Biochemist: The target is a Fido domain-containing protein: MTIKYLVAKDIIKMNVIQIKRYSPNEPIEVKDLNALEMCVGQLRSSAFGEEVYPSIYEKASILIIQLIKKHPFYSANKRTAFLATYVFLKINGYLLTLNQQESIDLVVDIATYDNDFNQLKCKVINTIKTHTKHI

The starting nanobody is: DVQLVESGGGLVQAGGSLRLSCAASGFNDDDVYMYWGRQAPGKGREWVSDINPFDGAPYYASSVKGRFTISRDNAKNTLYLQMNNLKPEDTALYYCVKIDLRGYRVREVWGQGTQVTVSS

Computed backbone of the complex, before any changes:
Amino acid sequence: MTIKYLVAKDIIKMNVIQIKRYSPNEPIEVKDLNALEMCVGQLRSSAFGEEVYPSIYEKASILIIQLIKKHPFYSANKRTAFLATYVFLKINGYLLTLNQQESIDLVVDIATYDNDFNQLKCKVINTIKTHTKHI
Amino acid sequence: DVQLVESGGGLVQAGGSLRLSCAASGFNDDDVYMYWGRQAPGKGREWVSDINPFDGAPYYASSVKGRFTISRDNAKNTLYLQMNNLKPEDTALYYCVKIDLRGYRVREVWGQGTQVTVSS
Repeated sequence: MTIKYLVAKDIIKMNVIQIKRYSPNEPIEVKDLNALEMCVGQLRSSAFGEEVYPSIYEKASILIIQLIKKHPFYSANKRTAFLATYVFLKINGYLLTLNQQESIDLVVDIATYDNDFNQLKCKVINTIKTHTKHI
Repeated sequence: DVQLVESGGGLVQAGGSLRLSCAASGFNDDDVYMYWGRQAPGKGREWVSDINPFDGAPYYASSVKGRFTISRDNAKNTLYLQMNNLKPEDTALYYCVKIDLRGYRVREVWGQGTQVTVSS
């Protein structure tokens, strides 16, 4: 089964949606296009002939982590990152089942985490994996 | 080049209904994000409703939820806003907006708007 990926323009559109709905006075502009392109492109990263993020759960995890940490937009990065992750899973046949509070907790945990990256990655993978169901 | 033409506005009594249309011409893009906005006299612009372009789910400002219904006809490239149980505070210039991405820059394309006036 071939994984369907989002492109930078999809993420920009999601950022506009979040700003227009929830914070319409905030700027609508890509702050760092190179960072945004790296966020979407790294899901396909490989080393020594192997994918760095081989599973859908690892890909979704790195997507949300990097969109939050790299801050490619001036505003609504957290809301954009969550929507992007939800859509990425959905177009690949998976439904993210986090409730509102769990979603907030996940996004805040990523944004405020300042320790070992591998530890953050493992935590996020487990959260996504245990709150996802196959459609 | 993208153009947006709104229609369906007019003068209506409180409690009445109107159906607005926004016809988009120019580029045909399956990833189109469009929304309805409005501007009452002497006030700032307000987002009213959109459709999530990724799953088709409608969203509404709290002030119109339950009274307004958004829909889209992809074949006609037209966005609709059915407005029921209209109130005097719904009086505004209603416009549609499309997001146009070129070189990854966000550009908003605005229609001229259609006036809705609700009398008591």

Structural biologist: All structures and binding effects here are computed, not measured.

Biochemist: What does Y104W do to the binder?

Structural biologist: Y104, in CDR3, touches the target's A8, K9, I12 and L33 and hydrogen-bonds to E37. Predicted binding is essentially unchanged, so tyrosine stays. Tryptophan keeps the packing without the hydrogen bond, perhaps compensating with its larger ring.

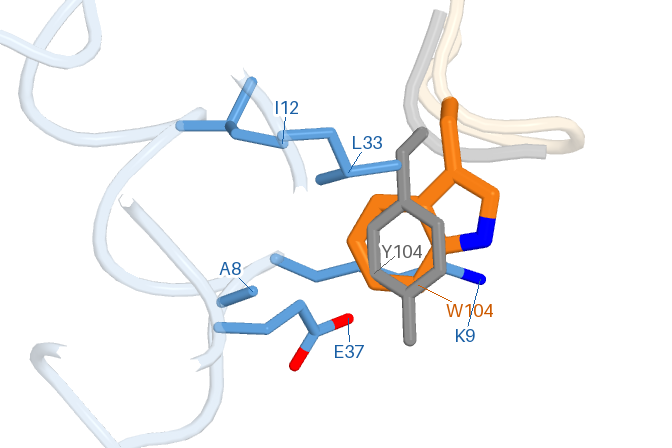
Y104W beside target A8, K9, I12, L33 and E37, with the old side chain gray, the new orange and target residues blue. Only one of the repeated predictions is pictured each time, with dashes for its possible hydrogen bonds; only those that persist from model to model count as bonds in the text.

Biochemist: And Y35W with I99D?

Structural biologist: Y35 in CDR1 rests against target K20, and I99 in CDR3 against target V16. Predicted affinity falls sharply, and the pair is dropped. No reliable pose emerges. Burying a charge against valine may be costly, but either edit could be responsible.

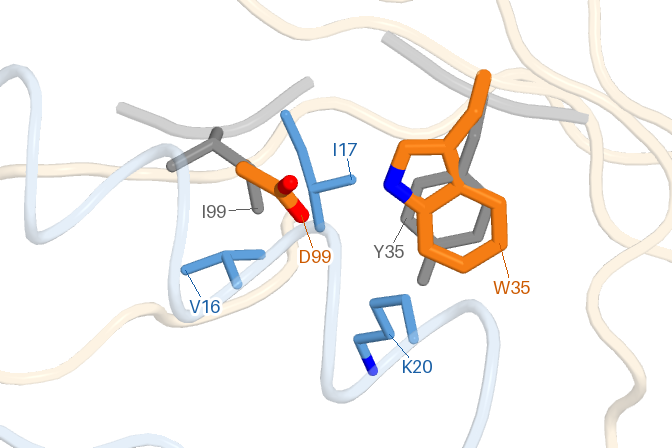
Y35W and I99D overlaid near target V16, I17 and K20.

Biochemist: What about D50E and F54W in CDR2?

Structural biologist: D50 forms a salt bridge with target R21, while F54 lies against target D10, K13, M14 and V87. This candidate is expected to hurt badly and is set aside. Its placement is uncertain, possibly because the larger side chains no longer fit.

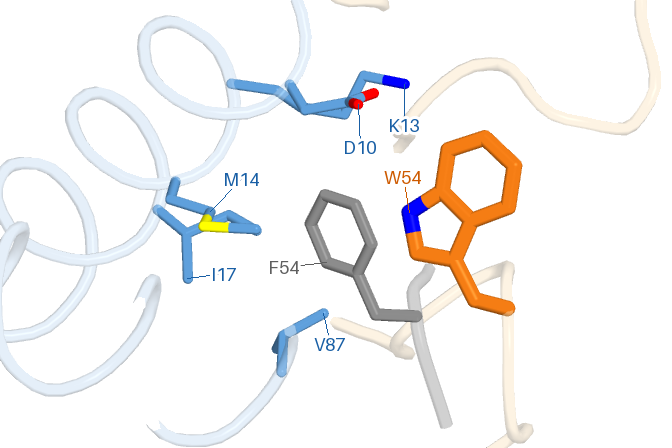
F54W overlaid near target D10, K13, M14, I17 and V87.

Biochemist: How does Y33F fare?

Structural biologist: Y33, in CDR1, meets K13, V16 and I17 on a target helix. Predicted binding is stronger, making this the working design. F33 trades V16 for M14. Binder D29 gains a salt bridge to target K13, while binder D50 and F54 reach target I17 and I91, respectively. Removing the hydroxyl probably suits this largely nonpolar patch.

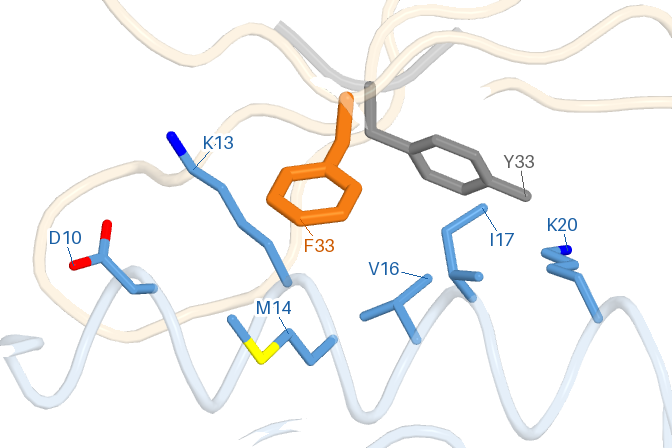
Y33F beside target K13, M14, V16 and I17.

Biochemist: Suppose D55E comes with V106D?

Structural biologist: D55 in CDR2 pairs with target K90, and V106 in CDR3 touches target V16 and I28. The edits are expected to reduce affinity greatly, so neither stays. There is no dependable pose to inspect. A carboxylate in that greasy spot is a plausible cause, though its effect isn't isolated.

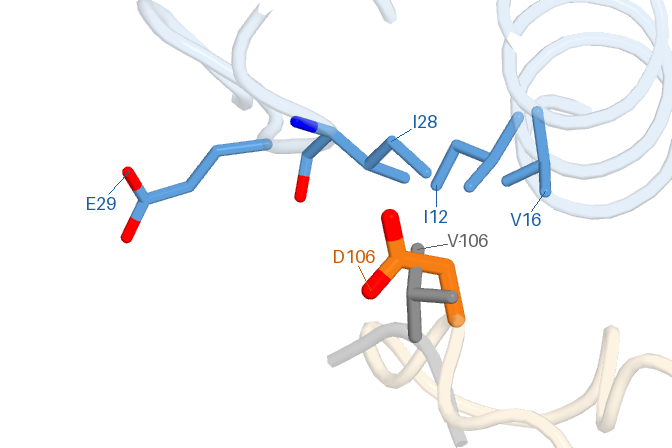
V106D overlaid near target I12, V16 and I28.

Biochemist: And D50W with E108Q?

Structural biologist: D50 touches target I17 and bridges to R21, while E108 in CDR3 bridges to target K20. Predicted binding is far weaker, and both acids are retained. The candidate has no clear placement, perhaps because both of those positive target residues lose their charge partners.

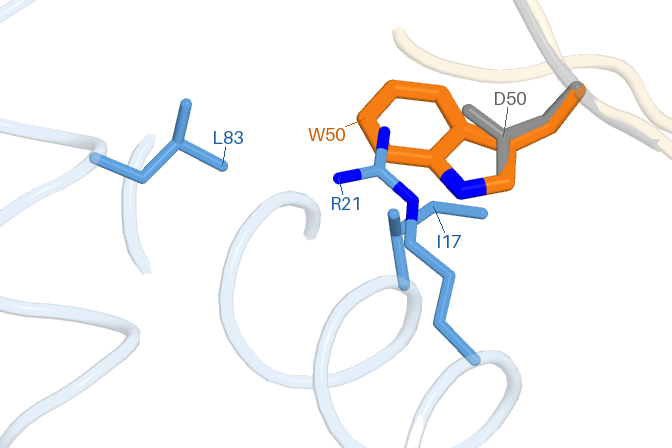
D50W overlaid near target I17, R21 and L83.

Biochemist: What happens with D30S and V32S?

Structural biologist: Neither CDR1 residue touches the target consistently. Predicted affinity rises, and both edits join the working design. The serines make no lasting contact either, though binder D55 gains a hydrogen bond to target Y86. The benefit may be indirect, through loop shape or charge.

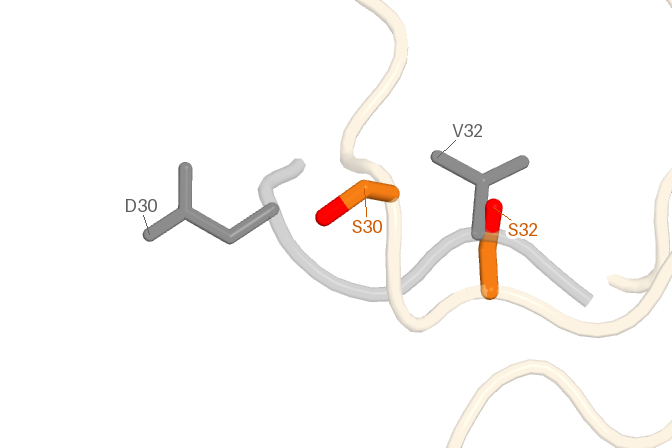
D30S and V32S, with no target residue near enough to draw.

Biochemist: How about N52D?

Structural biologist: N52, in CDR2, only grazes target L83 and Y86. The edit is expected to hurt and isn't kept. Aspartate gains a salt bridge to target R21, but binder F33 loses target M14, and binder Y35 and D50 lose target I17. A second acid near D50, which already pairs with R21, may cost more than it returns.

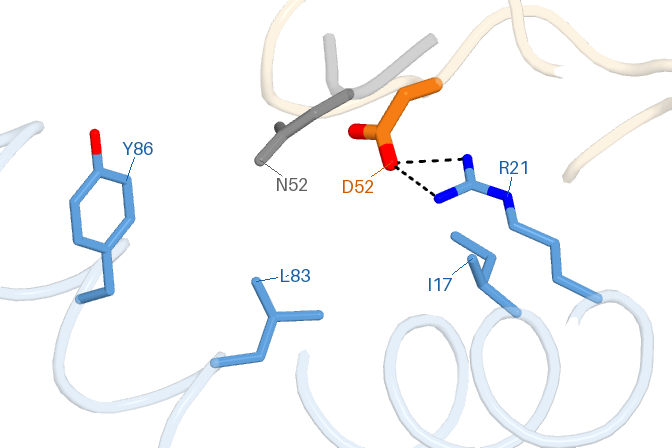
N52D beside target I17, R21, L83 and Y86.

Biochemist: What of F33Y together with L101F?

Structural biologist: F33 touches target K13, M14 and I17; L101, in CDR3, touches target K9, I12 and K13. Predicted binding is weaker, so the working design stands. F101 adds target V16, but Y33 holds only I17, and the hydrogen bond to target Y86 disappears. That fits the earlier preference for phenylalanine at 33, although F101 may contribute.

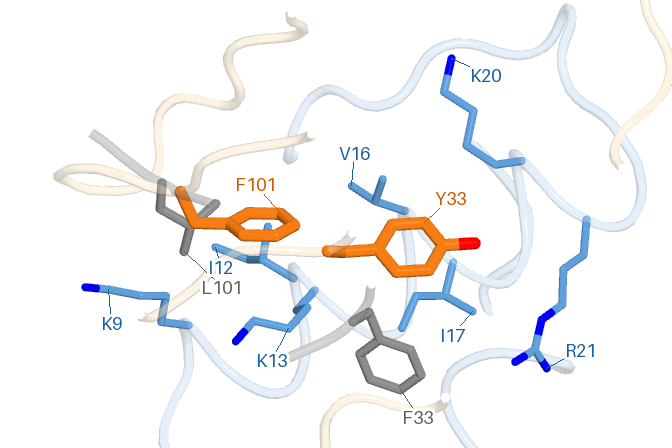
F33Y and L101F beside target K9, I12, K13, V16 and I17.

Biochemist: And Y35R?

Structural biologist: Y35 now lies against target I17 and K20. Predicted affinity falls steeply, so tyrosine remains. No trustworthy pose results, and repulsion between arginine and K20 is a likely reason.

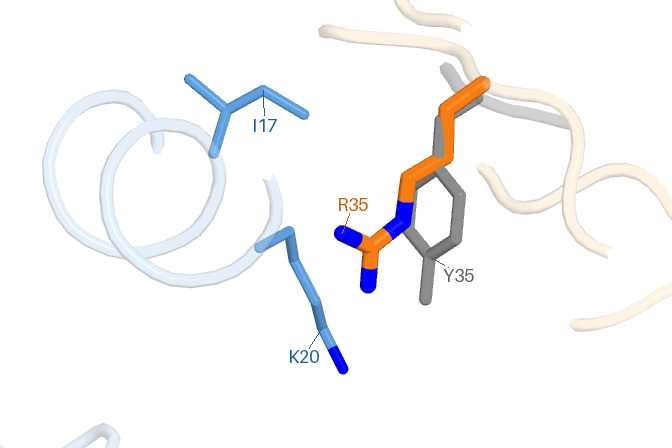
Y35R overlaid near target I17 and K20.

Biochemist: What do N52L and L101I do?

Structural biologist: N52 still skims target L83 and Y86, and L101 meets target K9, I12 and K13. Together the edits are expected to enhance affinity, and both enter the working design. L52 settles against L83, I101 keeps I12 and K13, and binder F54 picks up K13, though some contacts with target M14 and I17 go. Leucine against leucine plausibly helps, but the credit can't be divided.

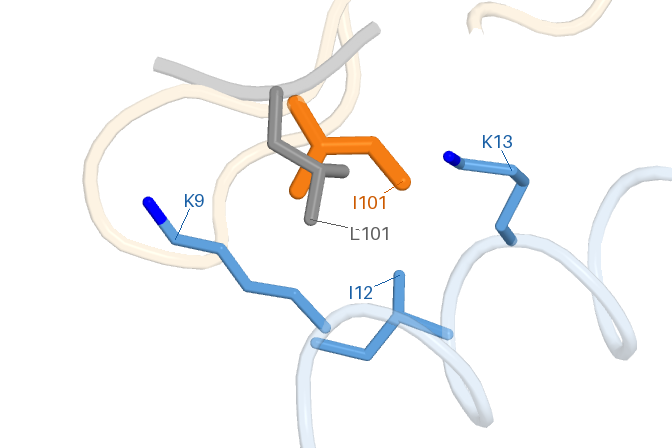
L101I beside target K9, I12 and K13.

Biochemist: How do F54H and Y59G compare?

Structural biologist: F54 covers target D10, K13, M14 and V87, and Y59, also in CDR2, leans on target R21. Predicted binding is much weaker, and both edits are discarded. The pose shifts: H54 keeps only K13, G59 merely brushes target K4, and binder V106 loses target V16. The original rings probably help seat the binder.

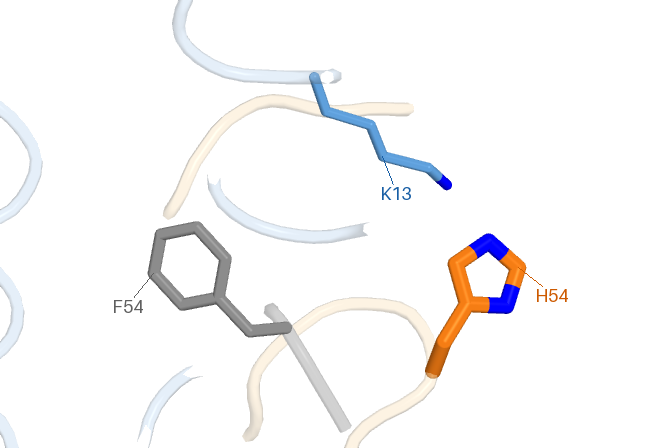
F54H near target K13, with the old binder overlaid.

Biochemist: And I101V with Y104H?

Structural biologist: I101 touches target I12 and K13, while Y104 has its original contacts, including the bond to target E37. Predicted affinity holds about level, so the working design is unchanged. V101 adds target K9, whereas H104 retains only L33. Other contacts come and go, without clearly explaining why that loss is tolerated.

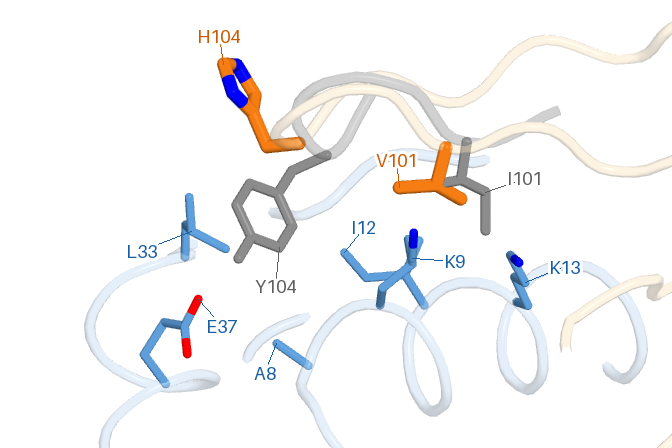
I101V and Y104H beside target A8, K9, I12, K13, L33 and E37.

Biochemist: What about Y104F alone?

Structural biologist: Y104 sits against target A8, K9, I12 and L33, bonded to E37. The edit is expected to hurt severely and is left out. The binder adopts another pose, with F104 against target K78, R79, F82, I104 and V107. Since tryptophan and histidine are tolerated without the E37 bond, a polar group on the ring may matter more than that particular bond.

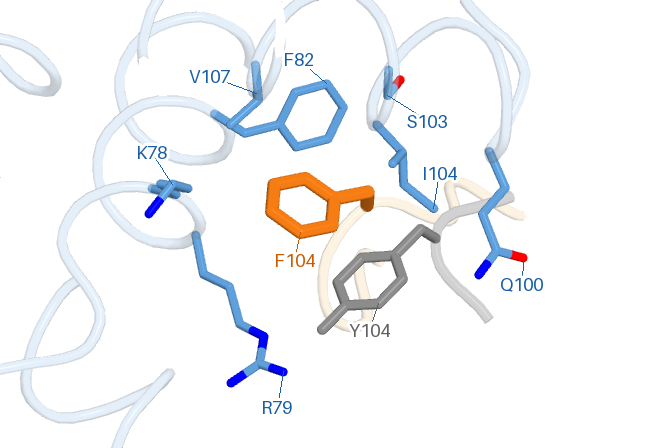
Y104F near target K78, R79, F82, I104 and V107, with the old binder overlaid.

Biochemist: And L52V combined with Y104F?

Structural biologist: L52 rests on target L83, and Y104 occupies its usual site by target E37. Predicted affinity falls far below the working design's, so neither edit is adopted. F104 again lands around target F82, and V52 scarcely reaches target I91. Y104F does similar damage alone, so this says little about valine.

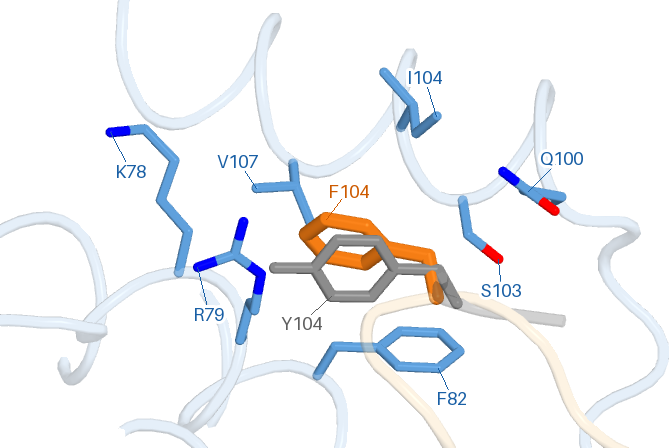
Y104F near target K78, R79, F82, S103, I104 and V107, with the old binder overlaid.

Biochemist: Which design comes out best overall?

Structural biologist: The one carrying D30S, V32S, Y33F, N52L and L101I. Its predicted binding is far stronger than the starting design's, and its interface is modelled with confidence.

Its sequence is: DVQLVESGGGLVQAGGSLRLSCAASGFNDSDSFMYWGRQAPGKGREWVSDILPFDGAPYYASSVKGRFTISRDNAKNTLYLQMNNLKPEDTALYYCVKIDIRGYRVREVWGQGTQVTVSS

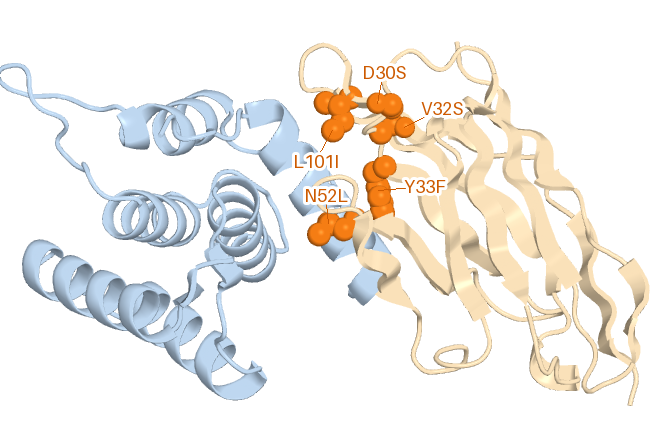
The final complex, with the target pale blue, the binder pale orange and side chains differing from the start as orange spheres.

Biochemist: So what does this target want from a binder?

Structural biologist: The predictions favor nonpolar packing along its helices. Binder F33 and F54 cover the area around target K13, M14 and I17, while L52 meets target L83. Aliphatic I99, I101 and V106 cover target I12 and V16. Binder Y35, W47 and Y59 lie against target K20 and R21, and the acids D50, D55 and E108 pair with target R21, K90 and K20, respectively. Binder position 104 appears to need a ring bearing a polar group, and serines at 30 and 32 are favored as a pair.

The predictions argue against arginine at 35, aspartate at 52, tyrosine at 33 and phenylalanine at 104. Less certainly, because those edits come in pairs, they also discourage acids at 99 or 106, replacing the salt-bridging acids, and swapping out F54 or Y59.